# Editing a minibinder against a streptococcal transglutaminase-like protein

Our target was a transglutaminase-like domain-containing protein from an unclassified Streptococcus, possibly just one domain of it: MSVHAPESLFKDKRGVCQAYAVMFRDLAVEAGLNAWYVTGSTNQSRDANHAWNIVEINGVKYYVDTTWNDVTGNYRNSYFLVGRNTLSRDHSIDQAYADLYNDIPAYDYDRR

Our starting point was this 77-residue minibinder: MSKKEKEKLREFIKKAVEKDFDEIIEFAKNSSPSEKTLIIVYVIVKLIKLVSSGKINSDDARELFTKFKEKFLKKLQ

Predicted starting complex, target first:
């Protein structure tokens, strides 16, 4: 499966991904979930500040990237509750979040 | 489409989303806590997708989620 992100299809201002990541975190926290706003780089722009989320399901943390999730329609590029292996194909999370991401599992949630 | 037609479509979509939420809540009535958590995350992602595609705005999404949260998580009167 291609790891090239569809970010080029959404060549918007940097604030778009940040706004969606903030909205995800805010709504999840309002619902009583543990959720975080995280940042890093992607394979589309090494210096771009990309933003997404970590959320906790039954004590286990997973990634969600609402900006990249299923935006192309070409592949099933799911960034819904994904683990370390999936996300690292095209994202590099800032090491400042190590306490959050160190216990994210290797495999996606949907890999039961 | 005219601006007035876009506004009417946006309001129609909001009402359709509210109806979908009622169905999700009924379906999830007997769901486990972990299934309810997944449903909440799914609903959030769905709302953000509607915002990113321009079908509703961010204020709409927050309002709709408040209504969903009150119905789904509420220890209601």

The site was largely hydrophobic. The binder's second helix laid Val41, Ile44, Val45 and Ile48 around the target's Phe24, with target residues Tyr20, Met23, Leu27 and Phe80 nearby. From the binder's third helix, Phe65 rested on the target's Leu27 and Ala31, while Arg62 and Lys69 formed salt bridges with the target's Asp26 and Glu30, respectively.

Every structure and change in binding here was predicted by computer, and none was confirmed by measurement. Each trial edited the binder and was compared with the incumbent, the best design up to that point.

## Trial 1

We scored valine 51 to leucine, alanine 61 to glycine and lysine 69 to alanine. The predicted verdict was a large loss. No reliable pose emerged. Val51 and Ala61 had only grazed the target, but Lys69 had paired with its Glu30. Alanine cannot keep that bridge, and glycine tends to loosen helices, so either may have contributed.

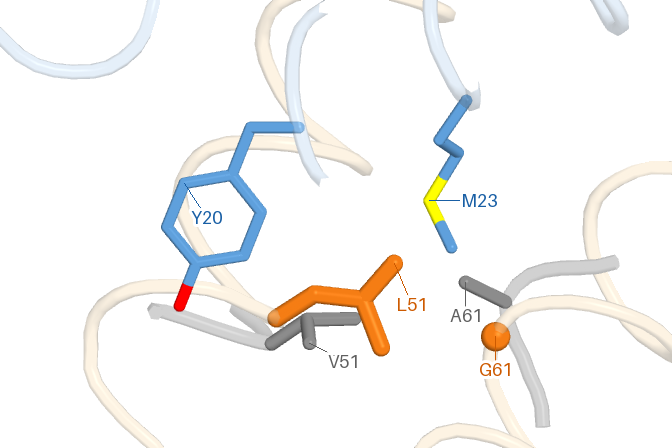
Valine 51 to leucine and alanine 61 to glycine, laid onto the earlier pose near target Tyr20 and Met23, with old side chains gray, new ones orange and target residues blue. These views use one predicted model apiece and draw its polar contacts as dashes; the text follows the consensus of the predictions, so the two can differ.

## Trial 2

We checked valine 41 to serine, arginine 62 to tyrosine and phenylalanine 65 to leucine in silico, and it looked like a major downgrade. Again the binder could not be placed with confidence. Val41 had sat against the target's Phe24 and Phe80, an oily setting for a serine hydroxyl, but the other edits also removed a charge and a ring.

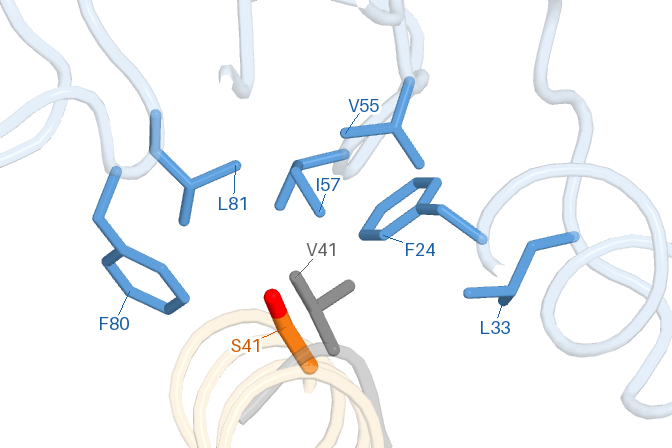
Valine 41 to serine, laid onto the earlier pose near target Phe24, Leu33 and Phe80.

## Trial 3

Changing arginine 62 to leucine, phenylalanine 65 to tryptophan and lysine 69 to alanine was predicted to strongly disfavor binding. The pose was too uncertain to interpret. Both partners for the target's Asp26 and Glu30 were gone and the ring between them had grown, so no single edit could be blamed.

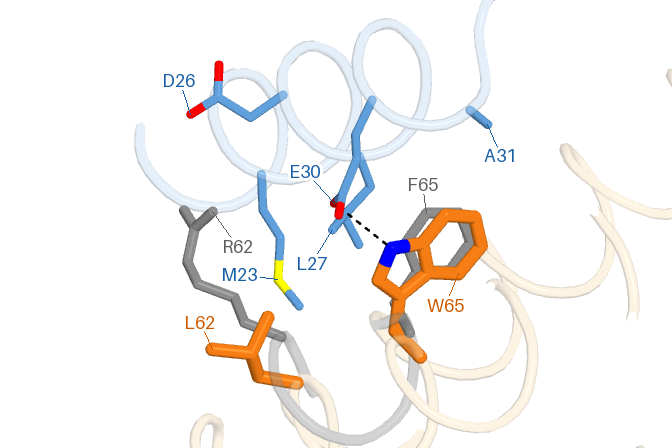
Phenylalanine 65 to tryptophan and arginine 62 to leucine, near target Asp26, Leu27 and Glu30.

## Trial 4

Binding-wise, the variant with isoleucine 44 to leucine, arginine 62 to glutamine and leucine 73 to tyrosine was predicted to be about unchanged. Yet it docked differently. Leu44 kept the target's Phe24 but traded Leu27 and Ala28 for Thr66 and Phe80. Gln62 moved to the target's Asn77, and Tyr73 hydrogen-bonded to its Asp70. New contacts may have offset the old, and the incumbent stayed.

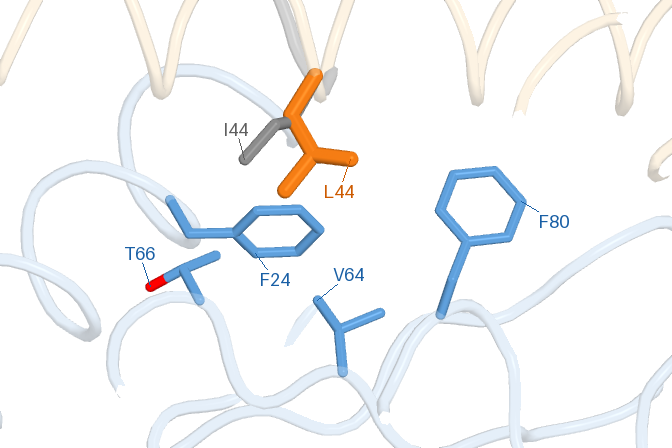
Isoleucine 44 to leucine, with the old binder laid onto the new pose, near target Phe24, Thr66 and Phe80.

## Trial 5

We scored phenylalanine 65 to tryptophan alone, and the computed verdict was a large loss. The bigger ring still lay on the target's Leu27 and Ala31 and added a hydrogen bond to Glu30. Meanwhile, the binder's Arg62 switched its salt bridge from Asp26 to Glu30. The extra bulk may have fitted poorly, but these contacts did not explain so steep a drop.

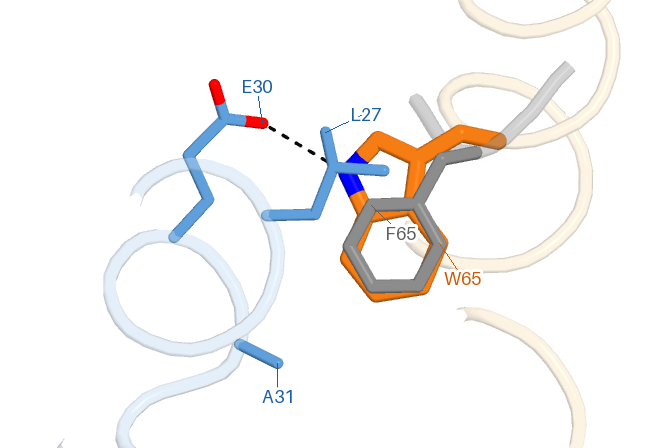
Phenylalanine 65 to tryptophan, beside target Leu27, Glu30 and Ala31.

## Trial 6

Checked in silico, lysine 69 to methionine looked like a severe downgrade. Methionine has roughly lysine's reach without its charge. The bridge to the target's Glu30 vanished, Met69 found no lasting contact, and the binder shifted. That suggested the charge pair had helped hold the original pose.

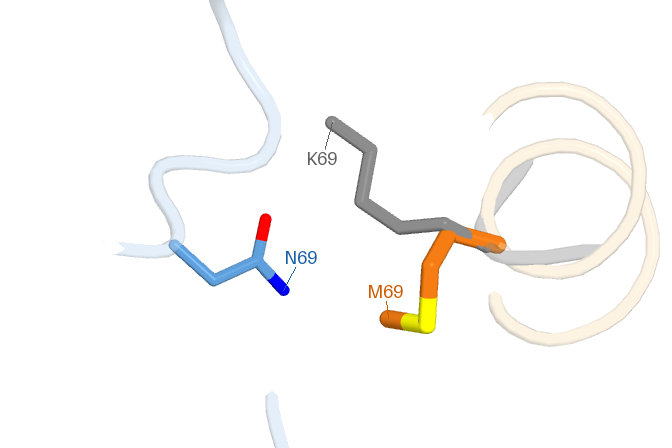
Lysine 69 to methionine, with the old binder laid onto the new pose, near target Asn69.

## Trial 7

Changing lysine 69 to arginine at the interface was predicted to disfavor binding heavily. The charge survived, but the salt bridge did not: Arg69 merely brushed the target's Glu30 and Ala31, and the pose shifted. Apparently the length and shape of the charged side chain mattered too.

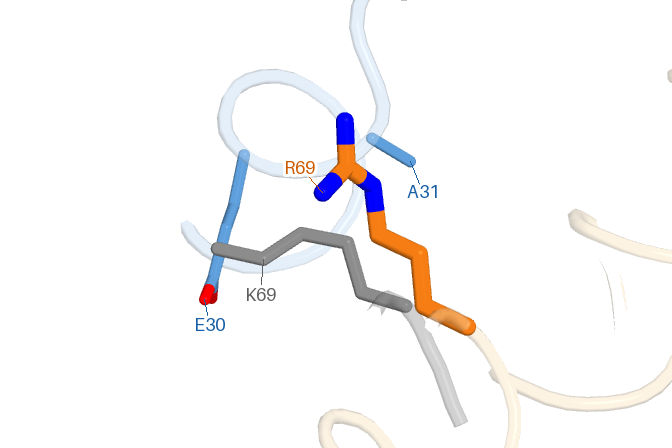
Lysine 69 to arginine, beside target Glu30 and Ala31.

## Trial 8

The variant with valine 45 to alanine, serine 52 to glutamate and serine 58 to proline was badly impaired in predicted binding. Position 45 lost the target's Phe24 and Phe80, and position 52 lost Tyr20. In the shifted pose, Pro58 met the target's Phe10 and Lys11, while Arg62 lost its bridge. Reduced packing or a helix disturbed by proline could have been responsible.

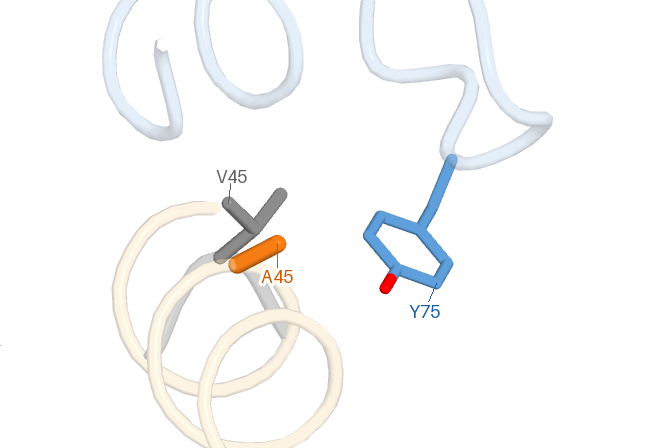
Valine 45 to alanine, with the old binder laid onto the new pose, near target Tyr75.

## Trial 9

We scored serine 34 to alanine, phenylalanine 65 to histidine and lysine 69 to glutamate. The predicted verdict was neutral. The binder sat differently, with Ala34 skimming the target's Met23, His65 skimming its Asn69, and Glu69 near the like-charged Asp70. Those contacts did not account for the tie, and said little about the original pose. We kept the incumbent.

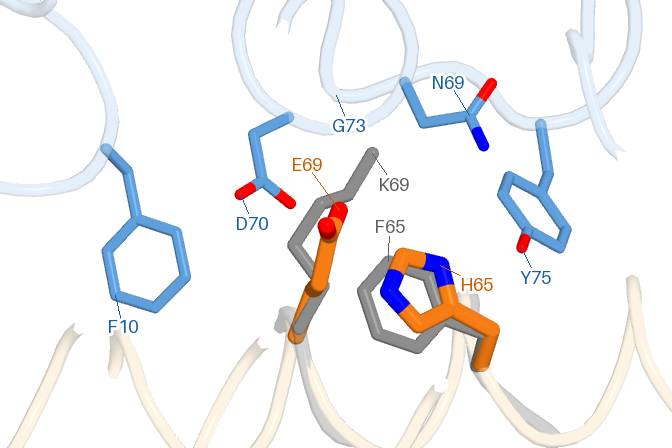
Phenylalanine 65 to histidine and lysine 69 to glutamate, with the old binder laid onto the new pose, near target Asn69 and Asp70.

## Trial 10

We checked valine 45 to isoleucine, serine 58 to alanine and phenylalanine 65 to tyrosine in silico, and it looked like a steep downgrade. No dependable pose was found. Tyrosine added a hydroxyl to the ring that had covered the target's Leu27 and Ala31, and isoleucine added branched bulk near its Phe24. The cause remained unresolved.

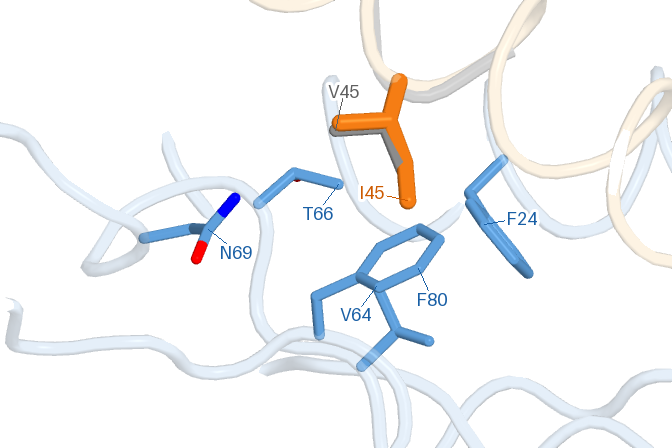
Valine 45 to isoleucine, laid onto the earlier pose near target Phe24, Val64 and Phe80.

## Trial 11

Changing isoleucine 48 to tyrosine within the binding region was predicted to strongly disfavor binding. Ile48 had nestled among the target's Tyr20, Met23, Phe24 and Thr66, whereas the variant had no convincing placement. A long, rigid ring was probably too much for that space.

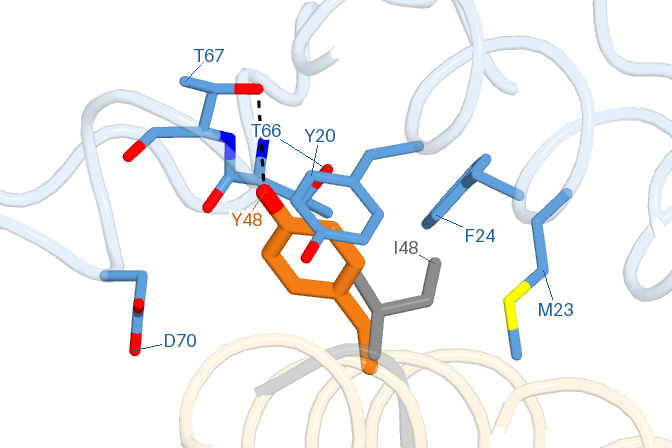
Isoleucine 48 to tyrosine, among target Tyr20, Met23, Phe24 and Thr66.

## Trial 12

Binding-wise, the isoleucine 48 to valine variant was predicted to be greatly impaired. Valine, just one carbon smaller, kept the target's Tyr20, Met23 and Thr66 but no longer reached Phe24. A new contact from the binder's Val51 to Met23 did not compensate. Together with the tyrosine result, this suggested a pocket closely matched to isoleucine.

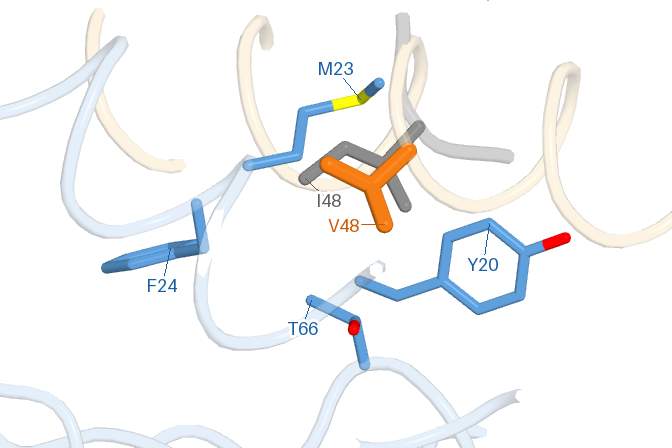
Isoleucine 48 to valine, among target Tyr20, Met23, Phe24 and Thr66.

## Trial 13

We scored isoleucine 44 to phenylalanine, and the computed verdict was a loss. In a different pose, the ring kept the target's Phe24 but left Leu27 and Ala28 for Val64, Thr66, Asn69 and Phe80. Leucine had also accompanied a change of pose, so isoleucine's shape may have suited the original seat particularly well.

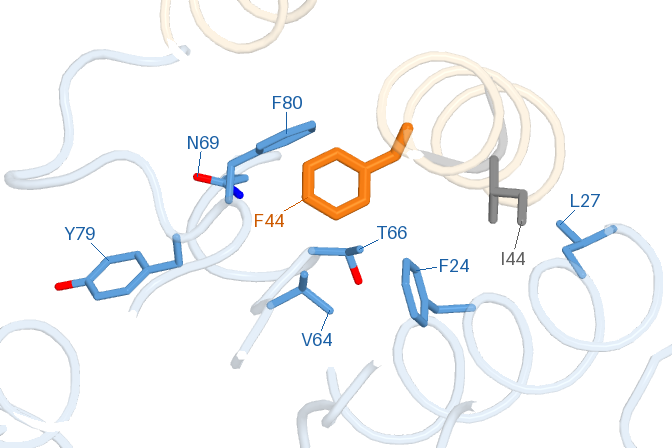
Isoleucine 44 to phenylalanine, near target Phe24, Val64, Thr66 and Phe80.

## Trial 14

Checked in silico, valine 45 to tryptophan looked like an upgrade. Valine had touched the target's Phe24 and Phe80. Tryptophan gave up Phe24 but spread across Val64, Asp65, Thr66, Tyr79 and Phe80. Elsewhere, the binder's Val51 settled onto Tyr20 and its Lys69 onto Ala31. The broad, flat ring probably covered surface that smaller side chains could not reach. This variant became the incumbent.

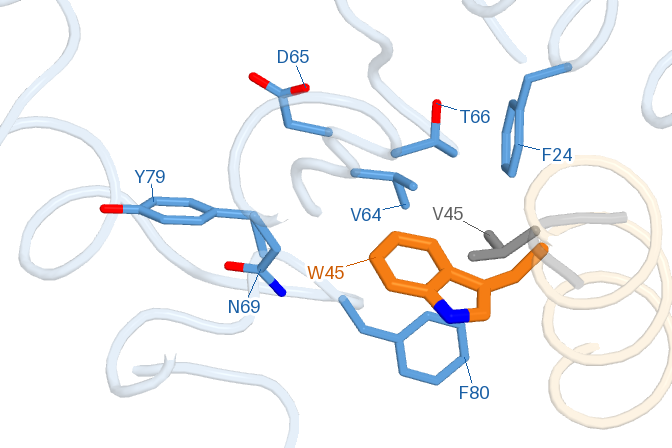
Valine 45 to tryptophan, against target Val64, Asp65, Thr66, Tyr79 and Phe80.

## Trial 15

Changing arginine 62 to isoleucine was predicted to have a neutral influence on binding. The salt bridge to the target's Asp26 disappeared, and isoleucine made only glancing contact with its Met23. That bridge thus seemed dispensable, at least with Trp45 present. The incumbent kept its arginine.

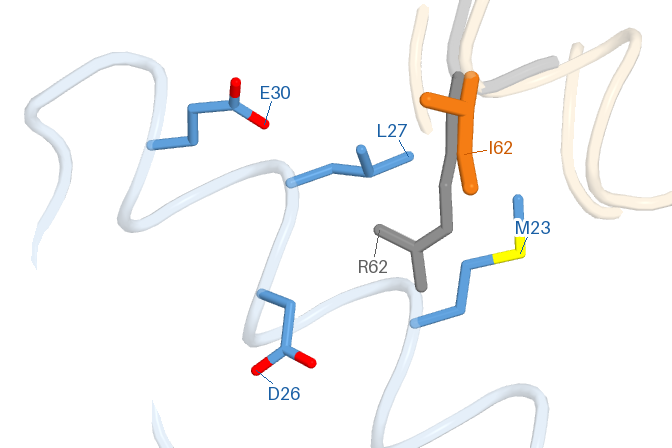
Arginine 62 to isoleucine, near target Met23 and Asp26.

## Trial 16

The variant with valine 41 to isoleucine, serine 52 to glutamate and leucine 73 to arginine was improved in predicted binding. Ile41 kept the target's Phe24 and Phe80 and extended to Leu33, Val55 and Leu81. Glu52 stayed against the target's Tyr20, adding a backbone hydrogen bond there and contact with Thr67. Arg73 let go of its Ala31. Fuller packing plausibly helped, though no edit was isolated, and we carried all three forward.

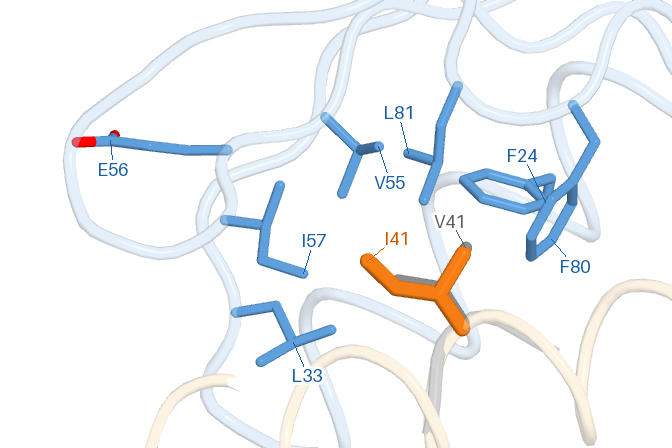
Valine 41 to isoleucine, among target Phe24, Leu33, Val55, Phe80 and Leu81.

## What this target wanted

The best design combined Ile41, Trp45, Glu52 and Arg73. Its modelled interface was confident, and its predicted binding was far better than at the start.

Its sequence was: MSKKEKEKLREFIKKAVEKDFDEIIEFAKNSSPSEKTLIIIYVIWKLIKLVESGKINSDDARELFTKFKEKFRKKLQ

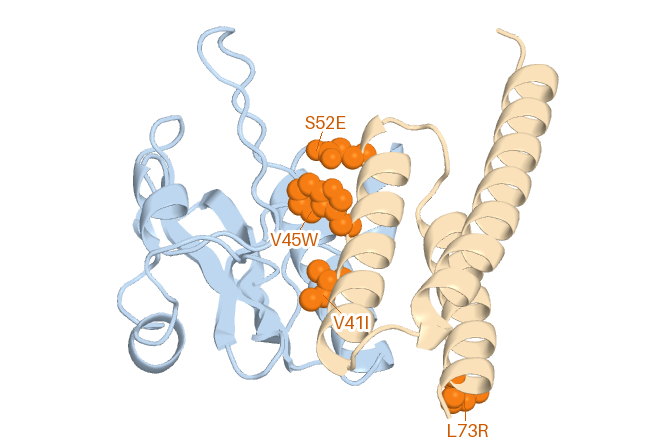
The whole final complex, with the target pale blue, the binder pale orange and side chains that differ from the start as orange spheres.

The predictions favored a hydrophobic ridge on the binder's second helix, sized position by position. Isoleucines at 41, 44 and 48 surrounded the target's Phe24, while tryptophan at 45 covered the surface around its Thr66, Tyr79 and Phe80. Trp45 was the only edit shown to help alone. Ile41, Glu52 and Arg73 earned their places as a group.

On the binder's third helix, the predictions favored phenylalanine at 65 over the target's Leu27 and Ala31, and lysine at 69 paired with its Glu30. Position 62 was more forgiving. They argued against tryptophan at 65, methionine or arginine at 69, aromatic rings at 44 or 48, and even a small trim at 48.